The starting design was a 64-residue helical minibinder modelled against the excreted virulence factor EspC (type VII ESX diderm) from Lentzea.

Target sequence: MAGYEVVTRDLREEAKLWQEKADRAEPIVRAVRDAYLTETAFFVGDLATLGVGLATAALEASQYEDFRAFIEKCLTGAVTEFNQIDHALRAIADEYERAESVTEIDLRKFYG

Starting binder: MKDLAEILKALVKLVIGSSSSEAKEAVKKLVKAFLEFSDDFDDDPESRELYRMLRKEYRKLSRS

This is the structural model for those sequences.
């Protein structure tokens, strides 16, 4: 009984650490999402090899986009997981407080 | 991490095939972003190998 306040405080403090982690990660996810590169970023060649240089640049741009999308997916999944942990810990803390509040309300009703 | 082998292959191809300074810097930033949160990812042997390989590639890109 006496330990439930310590448990809820500790749960909310832990939830805050996960929320802060999600908050730190979100601008990084946006930066990765916005890190699109066009084929021109991969063009390395001269006028004598223009056709090969353009074909190579297109292939490399496709490979870069696959990698960028993978990194974005992993980081987005991490942010989702961090928010889920935050939410779950707070929901557990809220349930403990609700159970405590119901008990207090029942005692008041019994004695007025 | 069920696609881990395919992702490692794509990473290797990207690093080897990229000759642009801009592209190499962009790849370096992506790998750095991923590694920054690796402590919060899965810790199974396959995942640890992925992180080890990504750290190795990051060092190669940083030297170039």

Its second helix did most of the work, laying Ala26, Val27, Leu30, Val31 and Phe34 along a nonpolar surface that included target Tyr64, Phe67 and Ile71. The first helix contributed Leu11. At one end, binder Ser20 hydrogen-bonded to the backbone of target Ala41; at the other, a loop carrying Phe37, Asp40 and Phe41 lay across the region of target Lys21, Ile28, Ala78 and Phe82.

Every structure and outcome here was computed, and none was measured. Each candidate was made from and compared with the reference, the best design up to that point, beginning with the starting design.

The first candidate, L30G, removed a second-helix leucine that touched target Val32, Tyr64, Phe67 and Arg68. With this swap, predicted binding came out weaker than for the reference. The complex had no reliable placement. Glycine probably both emptied a nonpolar contact and made the helix more flexible.

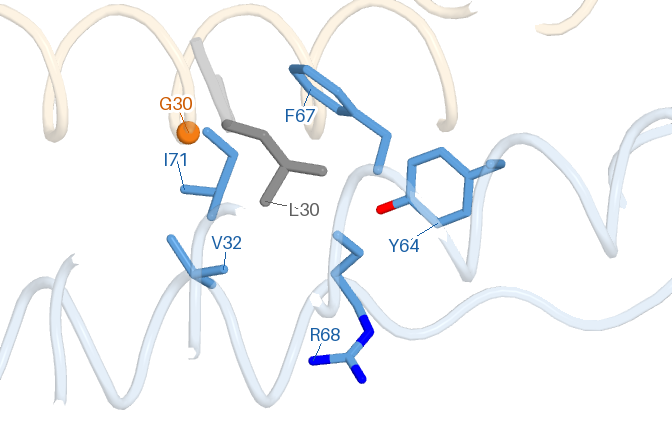
L30G beside target Val32, Tyr64, Phe67, Arg68 and Ile71, with the old side chain gray, the new one orange and target residues blue. Throughout, dashed lines are the polar contacts of just the one model drawn; a bond that most other predictions lack is treated as absent in the text.

I7D replaced a first-helix isoleucine that had no consistent contact with the target. Following the swap, the binder was predicted to bind more weakly. Its position became uncertain. Lost contacts could not explain this, though a carboxylate may have disturbed the helix's nonpolar face.

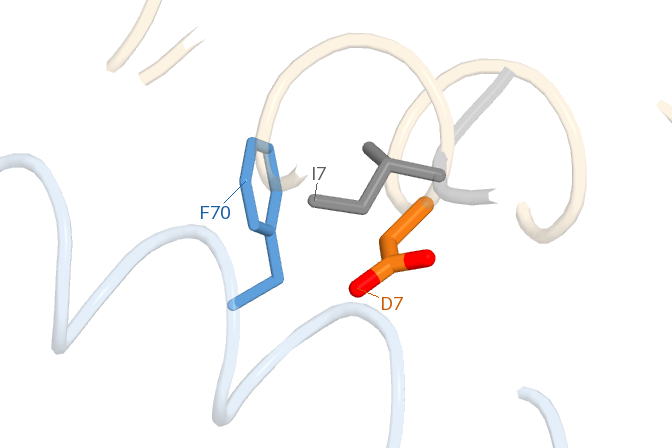
I7D laid onto the earlier design's pose, near target Phe70.

A23G took the methyl group from a second-helix alanine resting on target Phe42. Our calculations indicated that it disfavored complex formation. No dependable arrangement emerged; the small contact, alanine's preference for helices, or both may have mattered.

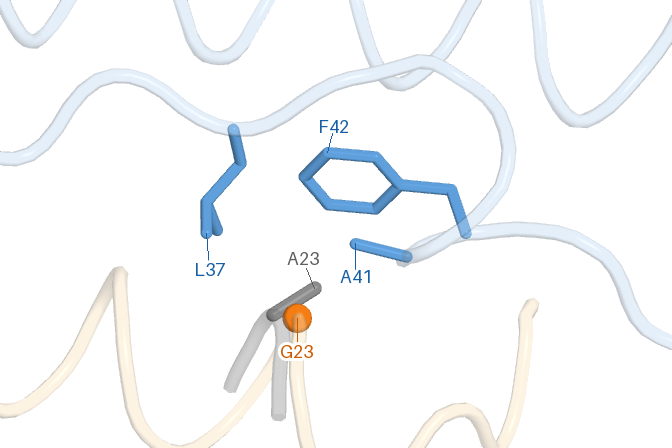
A23G with target Leu37, Ala41 and Phe42.

V31R put arginine in place of a second-helix valine that lay against target Phe67. The predicted effect on binding was detrimental. The model could not settle on a pose, perhaps because a long, charged side chain fitted poorly where a compact hydrocarbon had been.

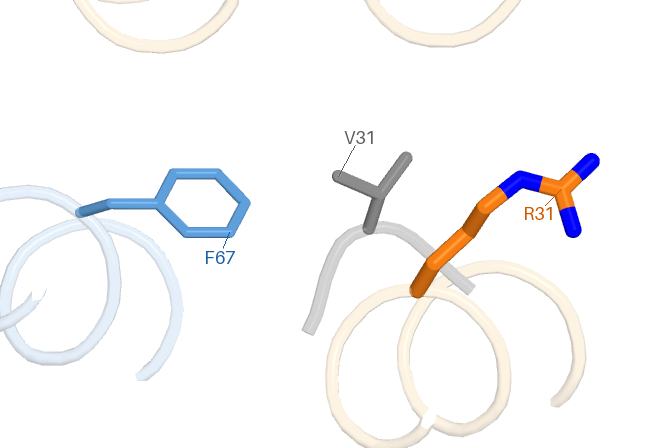
V31R next to target Phe67.

V31K tried lysine at the same contact with target Phe67. Computed binding came out weaker than for the reference, again without a trustworthy pose. Together, the two swaps suggested that this site tolerated long cationic side chains poorly, though they did not separate length from charge.

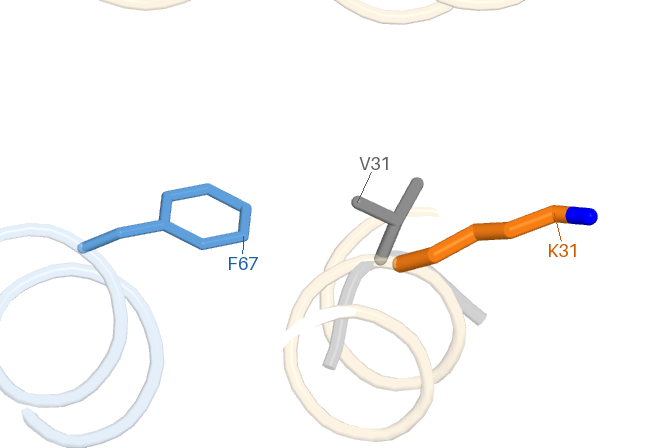
V31K laid onto the earlier design's pose, beside target Phe67.

E36W changed a second-helix glutamate that only grazed target Ile28. After this swap, the binder was expected to bind more weakly. Its placement was unclear, and so slight an original contact offered little explanation. The bulky indole may have crowded the edge of the interface.

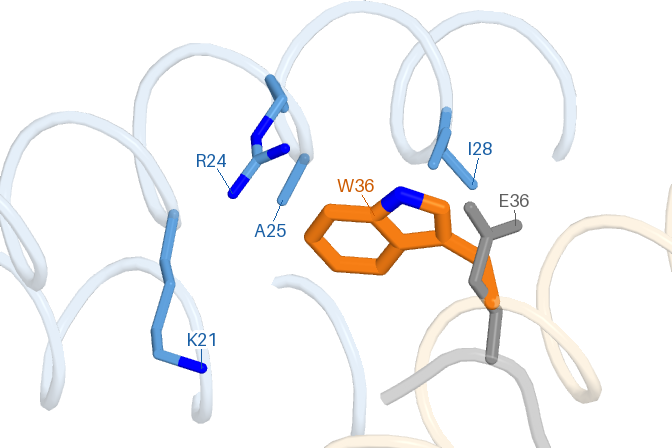
E36W with target Lys21, Arg24, Ala25 and Ile28.

F41M exchanged the loop phenylalanine touching target Ala78 for methionine. Our calculations indicated that it was roughly neutral toward complex formation, and the reference stayed. Flexible, nonpolar methionine may have stood in for the ring, but the pose was too uncertain to tell.

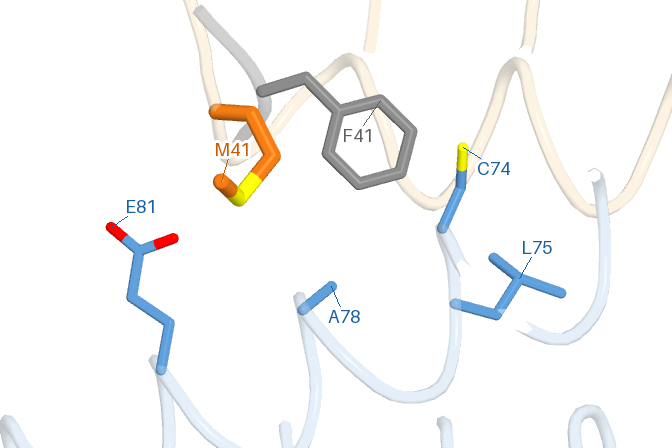
F41M laid onto the earlier design's pose, near target Cys74, Leu75, Ala78 and Glu81.

E22Q neutralized a glutamate early in the second helix that leaned on target Leu37 and Ala41. Its modelled effect on binding was unfavorable, and no clear docking resulted. Glutamate had made no salt bridge to the target, so the contacts left this unexplained; a negative charge can, however, stabilize the start of a helix.

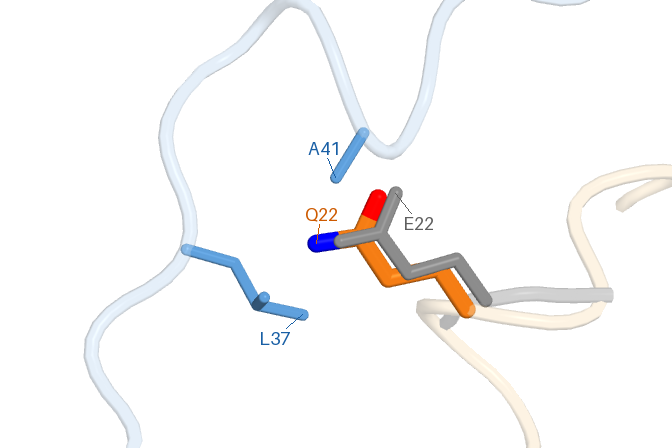
E22Q laid onto the earlier design's pose, with target Leu37 and Ala41.

A23F placed an aromatic ring where the binder's alanine met target Phe42. Predicted binding was weaker than for the reference, with no well-defined complex. Since glycine had also lost ground here, the position seemed to suit a small side chain with little room for more.

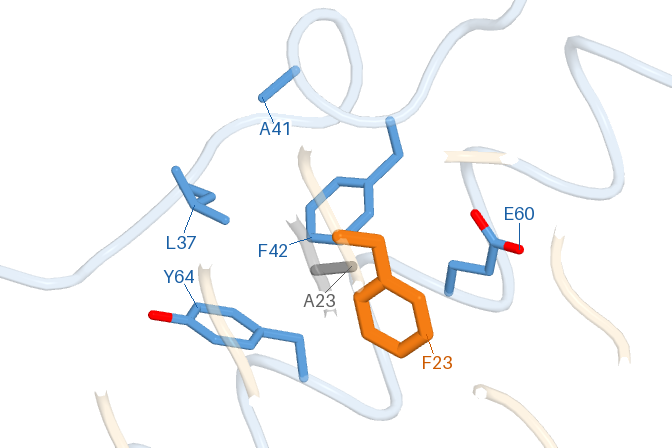
A23F among target Leu37, Ala41, Phe42, Glu60 and Tyr64.

F41V shortened the loop residue that touched target Ala78. Following this swap, the binder bound more weakly in the calculations. The pose was unresolved. Valine may have lacked the reach that phenylalanine and methionine share.

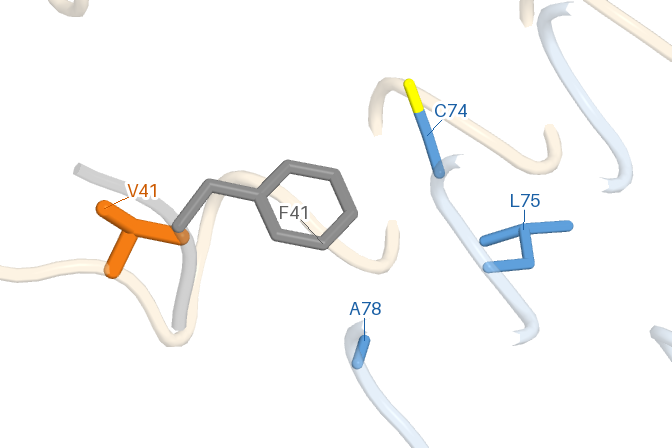
F41V laid onto the earlier design's pose, near target Cys74, Leu75 and Ala78.

A26L enlarged a second-helix alanine set against target Leu37 and Tyr64. Our calculations indicated that the swap worked against complex formation. The binder could not be placed with confidence, possibly because leucine held the helix away from a close-fitting surface.

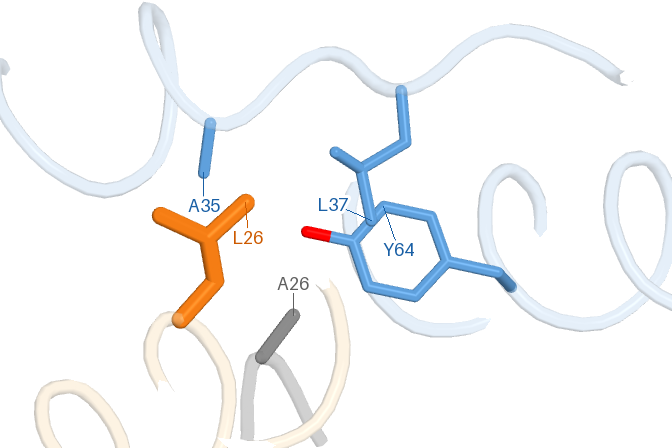
A26L with target Ala35, Leu37 and Tyr64.

D40L replaced a loop aspartate that touched target Lys21 and Phe82 and formed a salt bridge with that lysine. The predicted effect on binding was favorable, and this candidate became the reference. Leu40 lay against target Lys21, Arg24 and Ala25, and its backbone hydrogen-bonded to Lys21.

The binder also shifted. In the first helix, Leu4 reached target Ile71 and Cys74, and Ile7 reached Phe67. In the second, Ala26 left target Tyr64, while Leu30 and Val31 left Phe67. Lysine and arginine have long hydrocarbon stems, and covering these may have been worth more than an exposed salt bridge, although the benefit could also have come from the new seating.

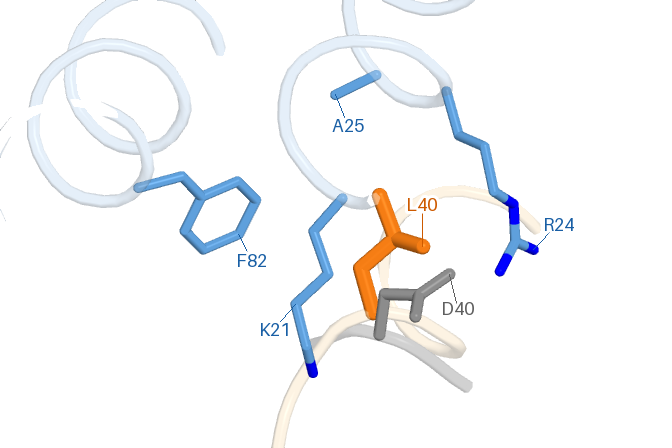
D40L with target Lys21, Arg24, Ala25 and Phe82, the old binder laid onto the new pose.

L30I altered the branching of the binder's leucine that now touched target Val32, Ala35, Tyr64 and Arg68. With this swap, predicted binding came out stronger than for the reference, and it was carried forward alongside D40L. Ile30 kept those neighbors except Arg68. Binder Phe34 gained target Leu75 and binder Asp39 formed a salt bridge with target Arg24, while binder Phe41 left target Phe82. Read with the glycine result, this suggested that the site needed nonpolar bulk and that isoleucine's shape seated the helix better.

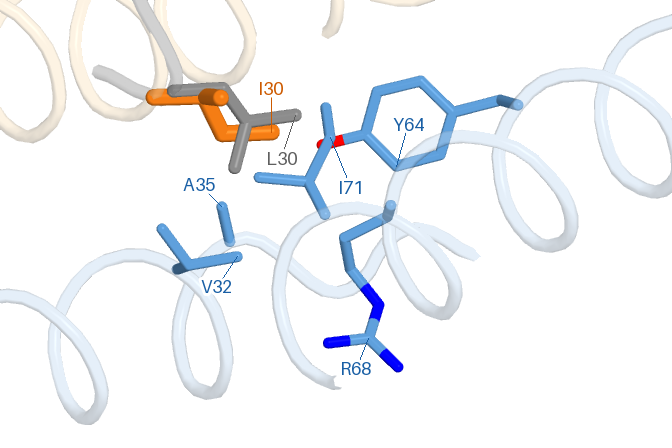
L30I among target Val32, Ala35, Tyr64, Arg68 and Ile71.

L40V trimmed the loop leucine lying on target Lys21, Arg24 and Ala25. Following the swap, the binder was predicted to bind far more strongly, making this the new reference. Val40 kept the backbone hydrogen bond to target Lys21 and touched Arg24, Ala25 and Phe82. Farther away, binder Leu14 moved from target Glu60 to Phe67, Val15 met target Tyr64, and Ala26 traded target Leu37 for Ala35. Valine apparently combined a size near aspartate's with leucine's nonpolar character, which may have let the loop and both helices settle more snugly.

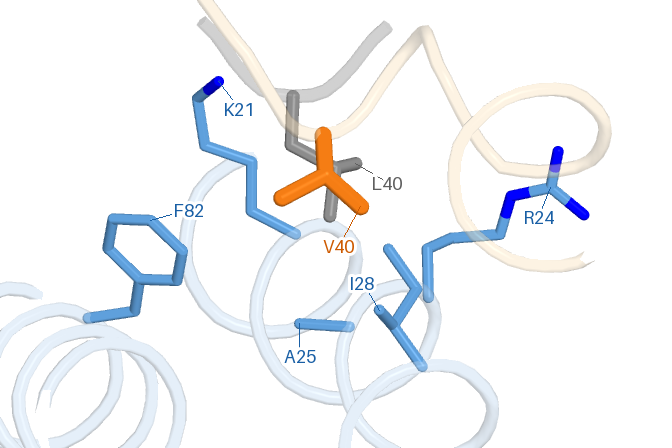
L40V with target Lys21, Arg24, Ala25, Ile28 and Phe82.

M1S changed the binder's N-terminal residue, which had no lasting contact with the target. Our calculations indicated that it was about neutral toward complex formation, and it was not adopted. Serine made no stable contact either, consistent with a terminus outside the interface.

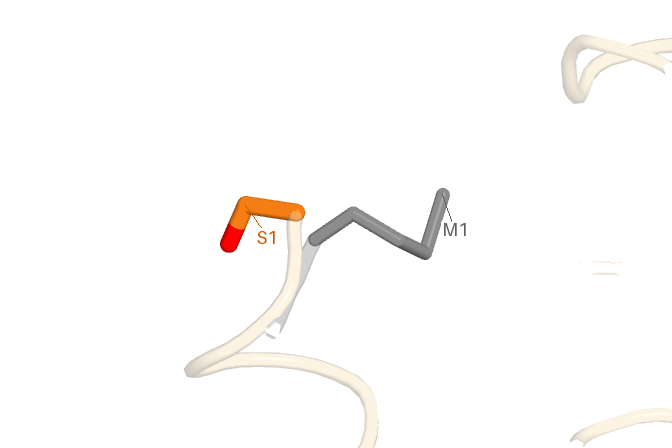
M1S, with no target residue close enough to be drawn.

A23G was then tried on the current reference, where the alanine still rested on target Phe42. Its computed effect on binding was detrimental. Gly23 merely brushed target Leu37, and new contacts from binder Ser18 to target Phe42 and binder Ala26 to target Leu37 did not compensate. A loss in both backgrounds strengthened the inference that the methyl group helped, through packing or helix stability.

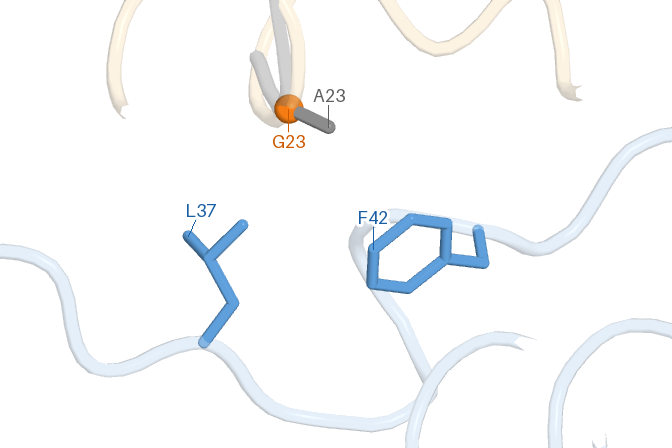
A23G beside target Leu37 and Phe42.

L4A cut back a first-helix leucine in contact with target Ile71. With this swap, predicted binding came out much weaker than for the reference. Ala4 touched target Cys74 instead. Binder Phe34 also lost target Ile71, Phe37 lost Arg24 and Val40 lost Phe82, although binder Ala26 gained target Leu37 and Phe41 gained Phe82. Leu4 probably completed a nonpolar cluster around target Ile71 that steadied both helices and the loop.

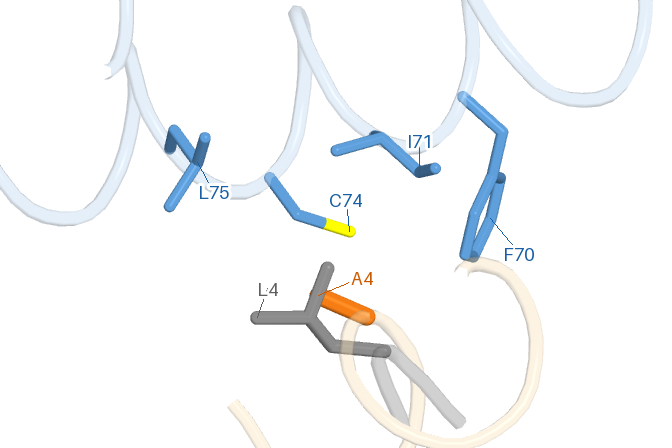
L4A with target Phe70, Ile71, Cys74 and Leu75.

L14N put an amide in place of the first-helix leucine covering target Gln63, Tyr64 and Phe67. Following this swap, the binder was expected to bind far more weakly. Asn14 lay against target Glu60 and hydrogen-bonded to it, and the binder moved. Its Leu4 met target Phe67 and Phe70 and its Leu8 met Phe67, but Asp3 lost target Phe70 and Ile7 lost Phe70 and Ile71. The new hydrogen bond seemed a poor exchange for nonpolar cover over aromatic rings.

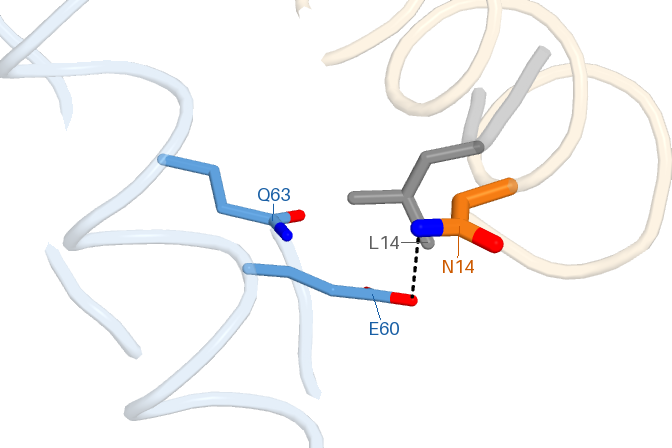
L14N with target Glu60 and Gln63, the old binder laid onto the new pose.

D3Q lengthened and neutralized a first-helix aspartate that touched target Phe70. Our calculations indicated that it disfavored complex formation. Gln3 still touched Phe70, so the contacts did not account for the loss. Aspartate may have better stabilized the helix's N-terminal turn.

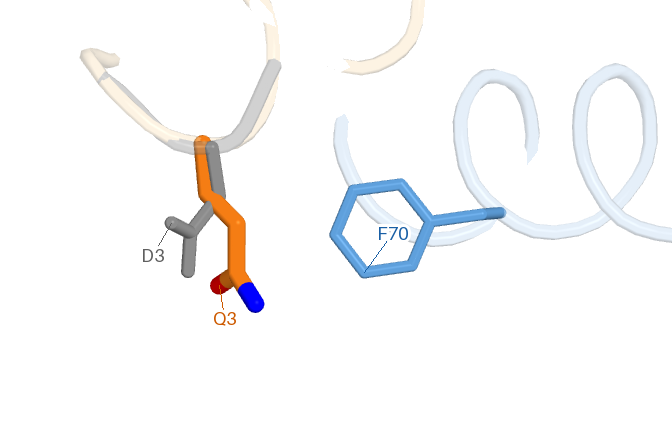
D3Q next to target Phe70.

The best design overall was the L40V candidate, which differed from the start by L30I+D40V. It was predicted to bind far better than the starting design, with a confidently modelled interface.

Final binder: MKDLAEILKALVKLVIGSSSSEAKEAVKKIVKAFLEFSDVFDDDPESRELYRMLRKEYRKLSRS

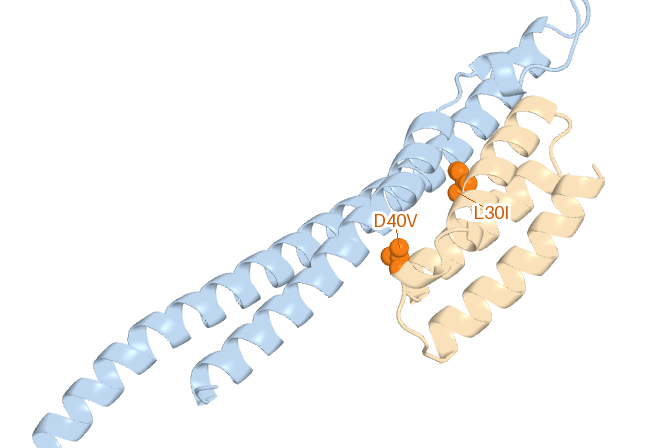
The whole final complex, with the target pale blue, the binder pale orange and the side chains that differ from the start as orange spheres.

For this target, the predictions favored broad nonpolar cover of Tyr64, Phe67, Phe70 and Ile71, supplied by binder Leu4, Ile7, Leu8, Ala10, Leu11, Leu14 and Val15 on the first helix. Positions 4 and 14 had the strongest evidence for needing a sizable hydrophobic side chain. On the second helix, the preference was for alanine at 23 against target Phe42, alanine at 26 near target Ala35, and isoleucine at 30 against target Val32 and Ala35. Binder Phe34 and Phe37 extended the cover to target Ile28 and its surroundings, though neither was varied.

In the loop, the predictions favored compact, nonpolar valine at 40, against target Arg24, Ala25 and Phe82, with its backbone bonded to Lys21. The flanking Asp39 and Asp42 paired with target Arg24 and Lys21, and at the opposite end binder Ser20 bonded to the backbone of target Ala41; these polar positions also went untested.

The calculations argued against glycine at binder positions 23 and 30, shrinking Leu4, making Leu14 polar, and turning Asp3 into glutamine. They also discouraged added bulk at 23, 26 and 36, charge at 7 and 31, glutamine at 22 and valine at 41, although those warnings came from uncertain complexes modelled before the binder shifted. Overall, the predictions favored well-fitted nonpolar side chains, even at the cost of a salt bridge, with charged partners kept to the rim.